Mutations in a nanobody designed against an actinomycete helix-turn-helix regulator

The starting design was a 115-residue nanobody, modelled with its CDR2 and CDR3 loops against a helix-turn-helix transcriptional regulator from Actinomycetes. All structures and binding effects described here were predicted by computation, and none was measured. Residues are numbered sequentially along each chain, without an antibody numbering scheme.

Target sequence: MAPENACPIAPVVDIVFSRWTTPILWALNEYGRLRFVELERRIATITPKVLTQRLRALERDGLVVRSYYAEVPPRVEYEISDLGRSLAPLFAAISEWSVNLDKVEKARHDYDTKKRGRAPRA

Starting nanobody: QVQLQESGGGLVQPGGSLRLSCAASGSLSDLENVGWYRQPPGKQREWVATIFDDDITMYADSVKGRFAISRDNAKNTVYLQMNDLKPEDTAVYYCNAYDNRHDSWGQGTQVTVSS

Folding the sequences together gives this model.
Amino acid sequence: MAPENACPIAPVVDIVFSRWTTPILWALNEYGRLRFVELERRIATITPKVLTQRLRALERDGLVVRSYYAEVPPRVEYEISDLGRSLAPLFAAISEWSVNLDKVEKARHDYDTKKRGRAPRA
Amino acid sequence: QVQLQESGGGLVQPGGSLRLSCAASGSLSDLENVGWYRQPPGKQREWVATIFDDDITMYADSVKGRFAISRDNAKNTVYLQMNDLKPEDTAVYYCNAYDNRHDSWGQGTQVTVSS
């Protein structure tokens, strides 16, 4: 079998840090039950195909619940599950860390400036 | 947009059965739902049944227990099994596919239930 992982949270990483997981769960937690188009509008740059794929994955993982309404035509809405809401402290910690993005930008600039100064001339 | 082609309509006696097919030009997995609608003579189009991409089904009260919607993703086809047909089921039956933005409609297939 695969060796014991050196990172005990590796299985959780695949669930929590899938691209779009945070934006989708945040939107559903903030705005409640949403139709597909409403969710798409709240997430910049996501395509309908990607949103469909992510919603299916989140539903399979138990983080999002799909609700069906017997209207004519039938209507579907999405909402965050109790399990999905339990991720809120994790997202809050990530948000708190984001105050350090200026430091990241500075470090990138310093690195890029040093690298240009070292580049050999023809 | 997906293109839809219905088939399987025809003339049947009361109490009989028919199976309608709706063949899609693309993958059913790209569709949020596929449904059947019908337009009885001289009446407005009405909803009959819907199957969602997670295989949940919903039915109009008038057909519940008699009709069954299903799909075969390998064939990109949705079926409507119609049992215990009654004269009031006479209509043009339309397939509809919804991809979270647009509805696509087939041309329709006639179902006639009479003695």
């Amino acid at each position: 079998m695969a060796p014991e992982n050196a990172c005990p949270i590796a299985p959780v990483v695949d669930i929590v840090f899938s691209r779009w997981t945070t934006p989708i769960l945040w939107a559903l937690n903030e705005y409640g039950r949403l139709r597909f188009v409403e969710l798409e509008r709240r997430i910049a740059t996501i395509t309908p195909k990607v949103l469909t794929q992510r919603l299916r994955a989140l539903e399979r993982d138990g983080l999002v619940v799909r609700s069906y309404y017997a209207e004519v035509p039938p209507r579907v809405e999405y909402e965050i599950s109790d399990l999905g809401r339990s991720l809120a402290p994790l997202f809050a910690a990530i948000s708190e860390w984001s105050v350090n993005l200026d430091k990241v930008e500075k470090a990138r600039h310093d690195y890029d400036t040093k690298k240009r100064g070292r580049a050999p001339r023809a | 947009q997906v293109q839809l082609q219905e088939s399987g309509g025809g003339l049947v006696q009361p109490g009989g059965s028919l199976r309608l097919s709706c063949a899609a030009s693309g993958s059913l997995s790209d569709l949020e739902n596929v449904g059947w609608y019908r337009q009885p003579p001289g009446k407005q189009r009405e909803w009959v049944a819907t199957i969602f991409d997670d295989d949940i089904t919903m039915y109009a009260d008038s057909v519940k227990g008699r009709f069954a919607i299903s799909r075969d993703n390998a064939k990109n086809t949705v079926y409507l099994q119609m049992n215990d047909l009654k004269p009031e089921d006479t209509a043009v039956y339309y397939c509809n596919a919804y991809d979270n933005r647009h509805d696509s409609w087939g041309q329709g297939t006639q179902v006639t239930v009479s003695s």

In CDR2, Phe52, Ile56 and Met58 covered a target surface formed by Tyr68, Val76 and Ala70, while Thr50 and framework Trp47 met the target loop bearing Val72 and Pro74. Binder Asp53 formed salt bridges with target Arg56 and Arg66. Binder Asp54 paired with Arg66 and hydrogen-bonded to Tyr68, but lay near the like-charged target Glu59. In CDR1, Ser29 made a backbone hydrogen bond to target Arg56. In CDR3, Asn100 rested against target Phe36, and Arg101 paired with target Glu40. This design served as the first lead, and all mutations below were in the nanobody.

1. D30Q with N100I had a negative predicted effect, and the starting design remained the lead. Binder Asp30 had made no persistent contact, whereas Asn100 had touched target Phe36. Isoleucine might have been expected to suit an aromatic neighbour, but the mutant could not be placed reliably on the target, leaving the cause unclear.

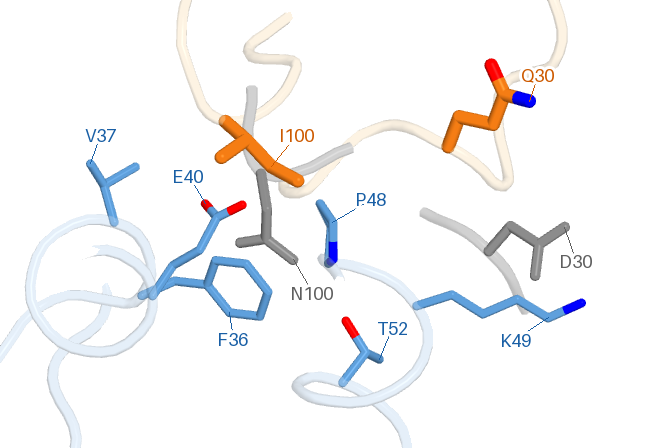
N100I and D30Q are shown with target Phe36, Val37, Glu40 and Thr52, with old side chains in gray, new ones in orange and target residues in blue. These views use one predicted model apiece and draw its polar contacts as dashes; the discussion ignores those that don't recur across predictions.

2. F52H with R101Q made the nanobody less likely to bind, by the model, and was dropped. Binder Phe52 had lain against target Tyr68 and Val76, and Arg101 had paired with target Glu40. No dependable complex emerged. Histidine is more polar than phenylalanine and glutamine cannot form a salt bridge, so either mutation could have contributed.

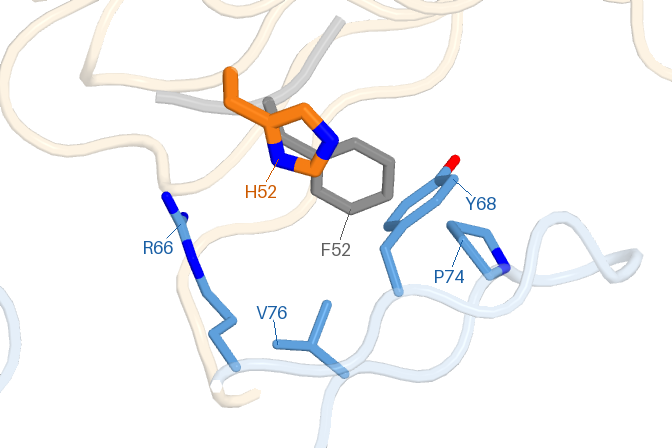
F52H is shown with target Arg66, Tyr68, Pro74 and Val76.

3. I56V with N100Y gave a predicted gain, and this mutant became the current lead. Binder Val56 kept the contact that isoleucine had made with target Tyr68, and Tyr100 took over from asparagine against target Phe36. A broad aromatic ring plausibly covered Phe36 better than a small amide, although the partners were unchanged and the two mutations were not tested apart.

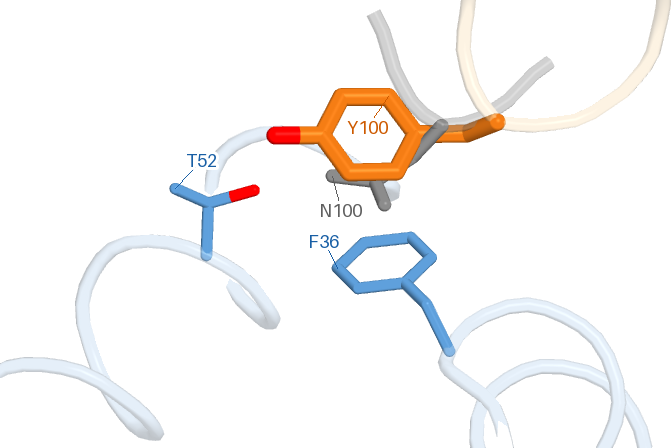
N100Y is shown with target Phe36 and Thr52.

4. For D53Y with M58Y, the predicted effect was strongly positive, and both were carried into the new lead. Binder Tyr53 gave up the aspartate's salt bridges to target Arg56 and Arg66, instead lying against Arg56 and Glu59 and hydrogen-bonding to Glu59. Binder Tyr58 contacted target Tyr68 alone, where methionine had also reached Tyr69 and Ala70. The nanobody moved, gaining backbone hydrogen bonds from Ser29 and Leu31 to target Arg56 and a hydrogen bond from Glu32 to target Tyr78. Binder Trp47 left target Val72 and Pro74, and Asp54 lost its bond to Tyr68. The benefit may have come from this new seating as much as from either ring.

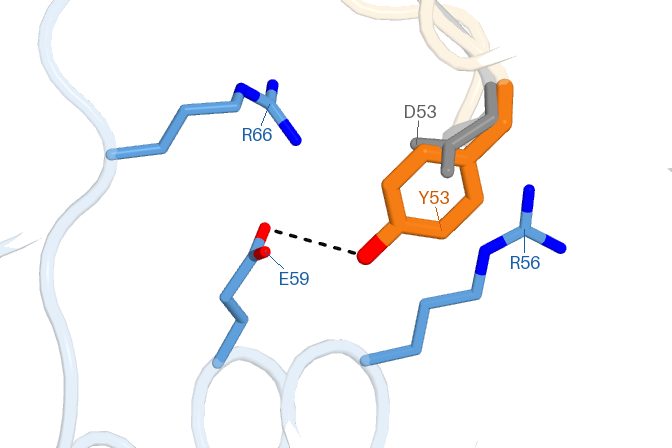
D53Y is shown with target Arg56, Glu59 and Arg66, with the old binder superimposed on the new pose.

5. L31V with Y58L produced a large predicted loss and was not kept. Binder Val31 preserved the backbone bond to target Arg56, and Leu58 touched target Ala70 as well as Tyr68. However, the nanobody shifted. Its Glu32 exchanged the bond to target Tyr78 for a salt bridge with Arg66, its Trp47 left a hydrogen bond with Tyr68 to return to Val72 and Pro74, and its Tyr37 lost Val72. This partial reversal suggested that Tyr58, Leu31 or both helped hold the lead's orientation.

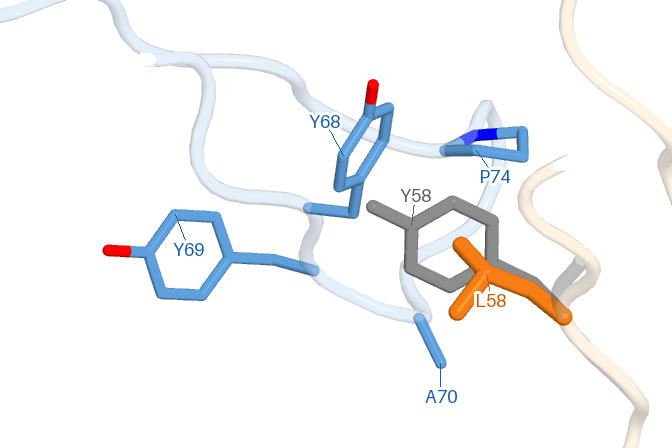
Y58L is shown with target Tyr68, Tyr69, Ala70 and Pro74, with the old binder superimposed on the new pose.

6. With E32I and Y53W, the mutant was much less likely to bind, by the model, and the lead stood. Binder Glu32 had hydrogen-bonded to target Tyr78 despite lying near the acidic Glu59, and Tyr53 had hydrogen-bonded to Glu59. The new complex was too uncertain to interpret. Isoleucine removed a possible repulsion but could not bond to Tyr78, while tryptophan added bulk and lacked the tyrosine hydroxyl.

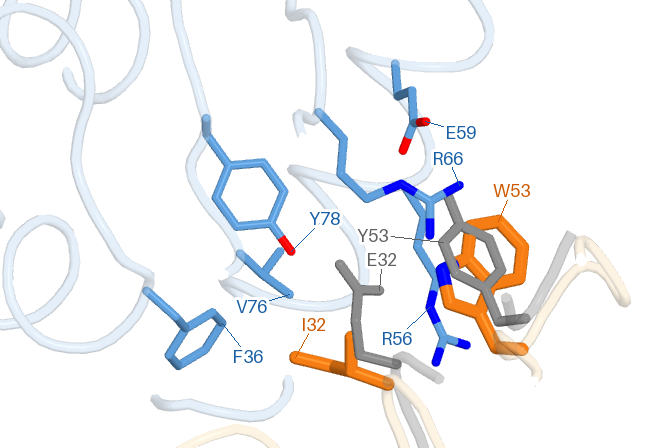
Y53W and E32I are shown with target Arg56, Glu59, Arg66, Val76 and Tyr78.

7. E32Y with Y100E had a strongly negative predicted effect and was discarded. In the current lead, binder Tyr100 lay against target Phe36 and Thr52 and hydrogen-bonded to Arg56. The mutant adopted a different orientation, with Glu100 against the like-charged target Glu38. Binder Tyr32 made no lasting contact to replace the glutamate's bond to target Tyr78. Losing these attachments together may have dislodged the nanobody.

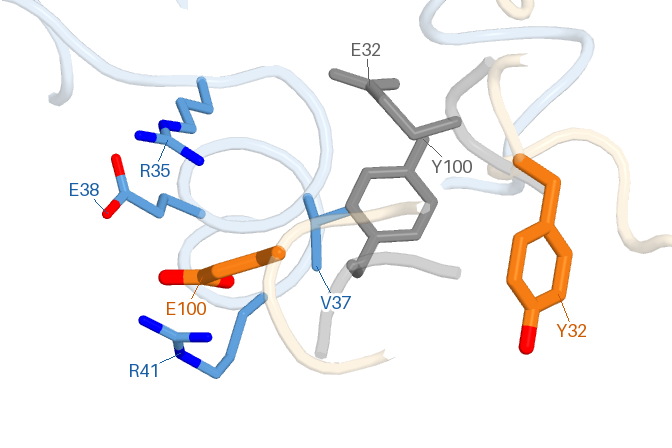
Y100E and E32Y are shown with target Arg35, Val37, Glu38 and Arg41, with the old binder superimposed on the new pose.

8. A large predicted loss followed L31F with D54E, so neither was retained. Binder Leu31 had bonded to target Arg56 through its backbone, and Asp54 had paired with target Arg66 close to Glu59. Both mutations lengthened or enlarged a side chain while preserving its general character. Crowding was therefore possible, but there was no trustworthy placement in which to check it.

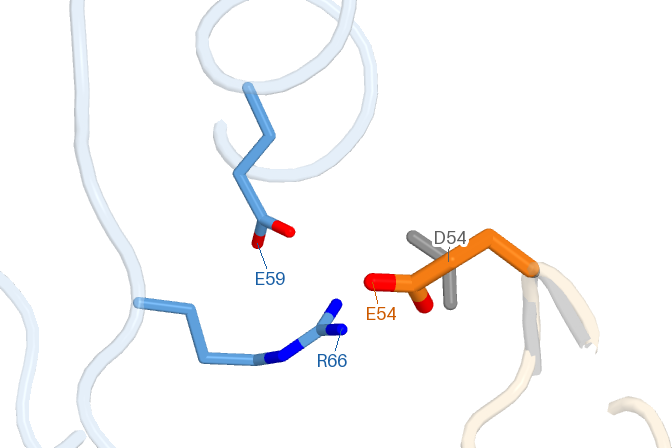
D54E is shown with target Glu59 and Arg66, with the mutant superimposed on the earlier design's pose.

9. T50V with Y53R left the nanobody far less likely to bind, by the model, and the lead was unchanged. Binder Thr50 had touched and hydrogen-bonded to target Tyr68, a bond that the similarly sized valine cannot make. Arginine at position 53 might have paired with target Glu59, but it replaced a neutral ring with a positive charge near target Arg56 and Arg66. These remained inferences, since the binding mode was unresolved.

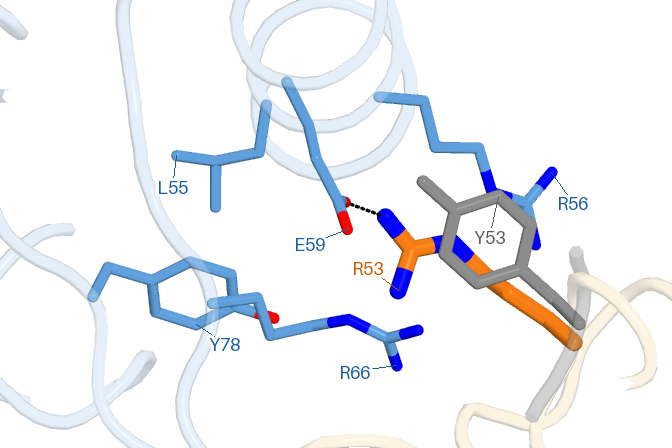
Y53R is shown with target Arg56, Glu59, Arg66 and Tyr78.

10. The predicted effect of F52W with D103M was strongly negative, and the pair was set aside. Binder Phe52 had sat among target Arg66, Tyr68 and Val76, while Asp103 had touched target Pro73. The mutant found no well-defined position. Tryptophan may have fitted the Phe52 site poorly, though an effect of the CDR3 mutation could not be excluded.

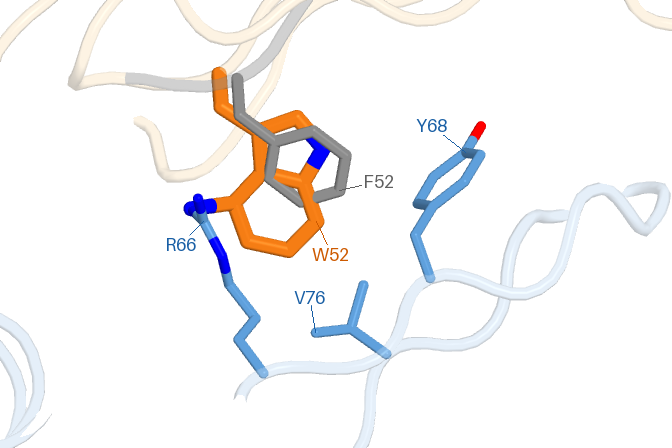
F52W is shown with target Arg66, Tyr68 and Val76.

11. D54E with Y100N also brought a large predicted loss, and the current lead was kept. Restoring asparagine removed the binder ring that had spanned target Phe36, Thr52 and Arg56, while glutamate lengthened the acid paired with target Arg66. The model again offered no reliable complex. As in mutant 8, D54E was accompanied by another mutation, so its own cost remained unknown.

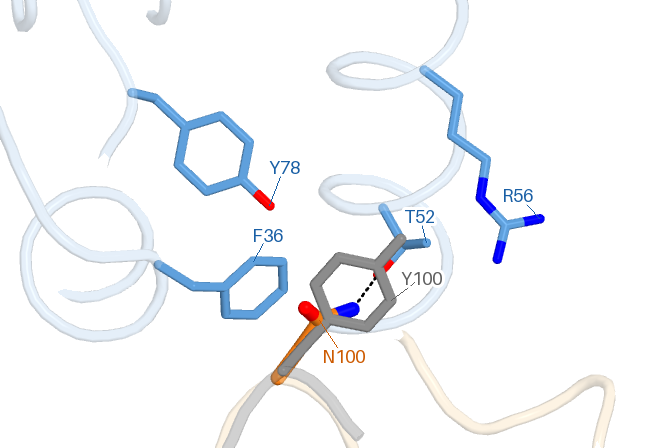
Y100N is shown with target Phe36, Thr52, Arg56 and Tyr78.

12. D54N with R101M was much less likely to bind, by the model, and was not pursued. Binder Asn54 only grazed target Glu59 and Arg66, shedding both the like-charge contact and the salt bridge. Binder Met101 kept the arginine's contact with target Val37 and added Phe36, but lost the pairing with Glu40. Reduced repulsion and extra nonpolar contact apparently did not make up for the missing salt bridges.

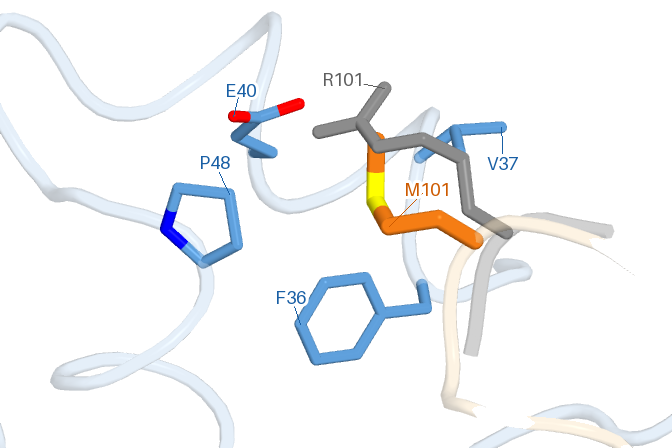
R101M is shown with target Phe36, Val37, Glu40 and Pro48.

13. For F52Y with R101G, the model predicted a large loss, leaving the lead in place. Tyrosine added a hydroxyl to the binder ring beside target Arg66, Tyr68 and Val76. Glycine removed the side chain that had met target Val37 and Glu40, and probably made CDR3 more flexible. With no credible arrangement to inspect, the milder F52Y could not be judged separately.

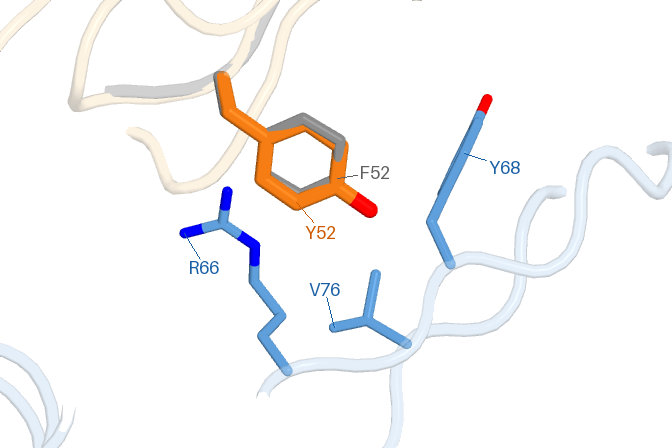
F52Y is shown with target Arg66, Tyr68 and Val76, with the mutant superimposed on the earlier design's pose.

14. Y98L with Y100L had a strongly negative predicted effect and was rejected. Binder Tyr98 had touched target Val76, whereas Leu98 found no consistent partner. Binder Leu100 retained target Phe36 but lost Thr52 and the hydrogen bond to Arg56. Elsewhere, binder Leu31 and Trp47 lost their bonds to target Arg56 and Tyr68, respectively, although Glu32 gained a salt bridge with Arg66. Hydrophobicity alone seemed a poor substitute for the reach and hydroxyl of tyrosine.

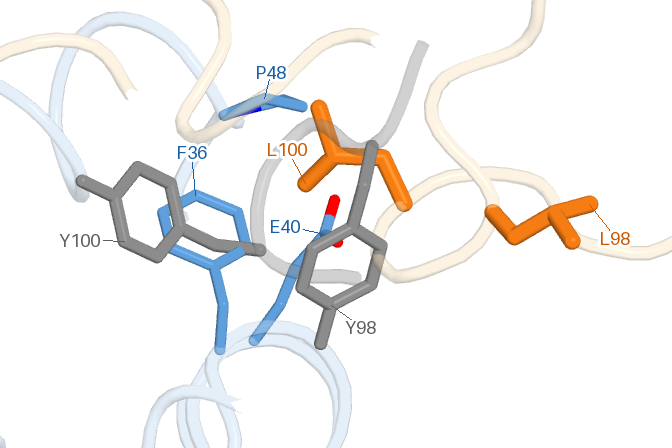
Y100L and Y98L are shown with target Phe36, Glu40 and Pro48, with the old binder superimposed on the new pose.

15. N33M with T57K gave a predicted gain, and the mutant became the current lead. Binder Asn33 had only brushed target Pro74 and Val76, but Met33 lay against both and reached Tyr68. Neither threonine nor lysine at position 57 contacted the target persistently. Binder Tyr37 gained a hydrogen bond to the backbone of target Glu71 and Tyr98 met Pro74, while Trp47 lost its nonpolar contact with Tyr68. A flexible methionine filling this hydrophobic patch was the likelier explanation, though it was not tested alone.

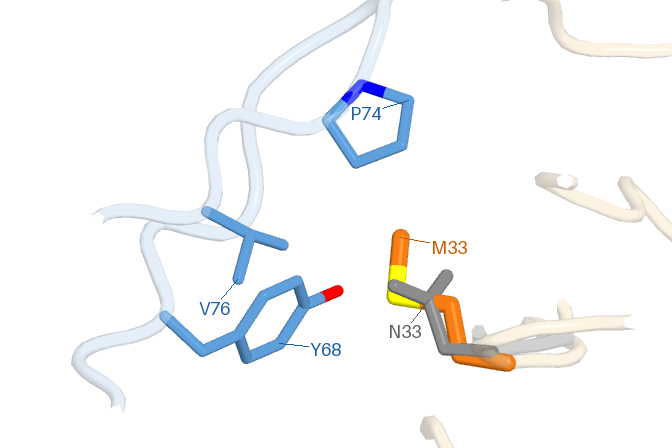
N33M is shown with target Tyr68, Pro74 and Val76.

16. F52D with N96G caused a large predicted loss and was not adopted. Binder Asp52 formed a salt bridge with target Arg66 but gave up the ring's contacts with Tyr68 and Val76, and Gly96 lost the asparagine's faint contact with target Pro74. Binder Glu32 also paired with Arg66, and Asp54 no longer lay near Glu59, yet the bonds of binder Leu31 to target Arg56 and binder Tyr37 to target Glu71 disappeared. Better charge pairing did not appear to offset the lost packing and hydrogen bonds.

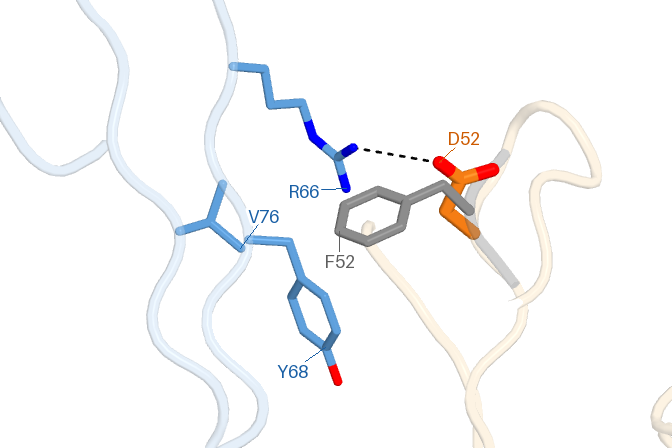
F52D is shown with target Arg66, Tyr68 and Val76.

17. E32R with Y98S made binding far less likely, by the model, and the lead was retained. Binder Glu32 had touched target Val76 and hydrogen-bonded to Tyr78, while Tyr98 had rested on target Pro74. The mutant's position could not be established. Arginine reversed the charge near a basic part of the target, and serine was probably too short to replace the ring.

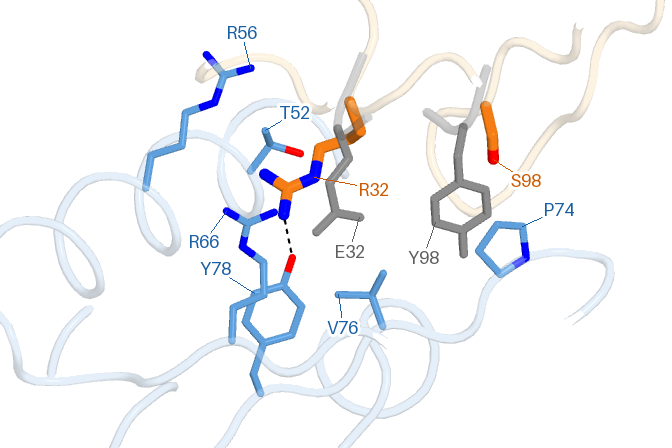
E32R and Y98S are shown with target Arg56, Arg66, Pro74, Val76 and Tyr78.

Mutant 15 was the best design overall, carrying N33M, D53Y, I56V, T57K, M58Y and N100Y. It showed a large predicted gain over the starting design, with moderate confidence in its modelled interface.

Final nanobody: QVQLQESGGGLVQPGGSLRLSCAASGSLSDLEMVGWYRQPPGKQREWVATIFYDDVKYYADSVKGRFAISRDNAKNTVYLQMNDLKPEDTAVYYCNAYDYRHDSWGQGTQVTVSS

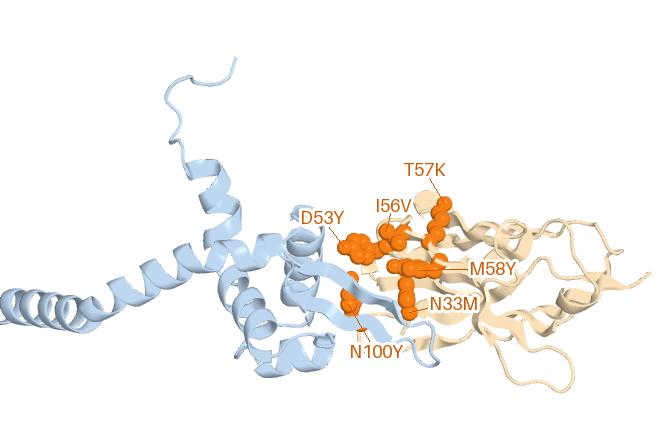
The whole final complex is shown with the target in pale blue, the binder in pale orange and the side chains that differ from the start as orange spheres.

Because mutations were made in pairs, the preferences at individual positions remained inferences. On the target's strands and adjoining loop, the predictions favored nonpolar and aromatic cover of Tyr68, Pro74 and Val76 by binder Met33, Phe52, Tyr58 and Tyr98. This was supported by hydrogen bonds from binder Thr50 and Trp47 to target Tyr68, from Glu32 to Tyr78 and from Tyr37 to the Glu71 backbone. On the target's helices, they favored tyrosines able both to pack and to hydrogen-bond: Tyr53 against Arg56 and Glu59, and Tyr100 against Phe36, Thr52 and Arg56. The CDR1 backbone also held Arg56. The favored charges were a short acid at binder position 54 for target Arg66 and an arginine at 101 for target Glu40.

The predictions argued against replacing Phe52, even with another aromatic residue, against trading the interface tyrosines for aliphatic or charged side chains, and against giving up Glu32, Asp54 or Arg101. They also did not favor adding salt bridges to target Arg66 at the expense of the surrounding packing and hydrogen bonds.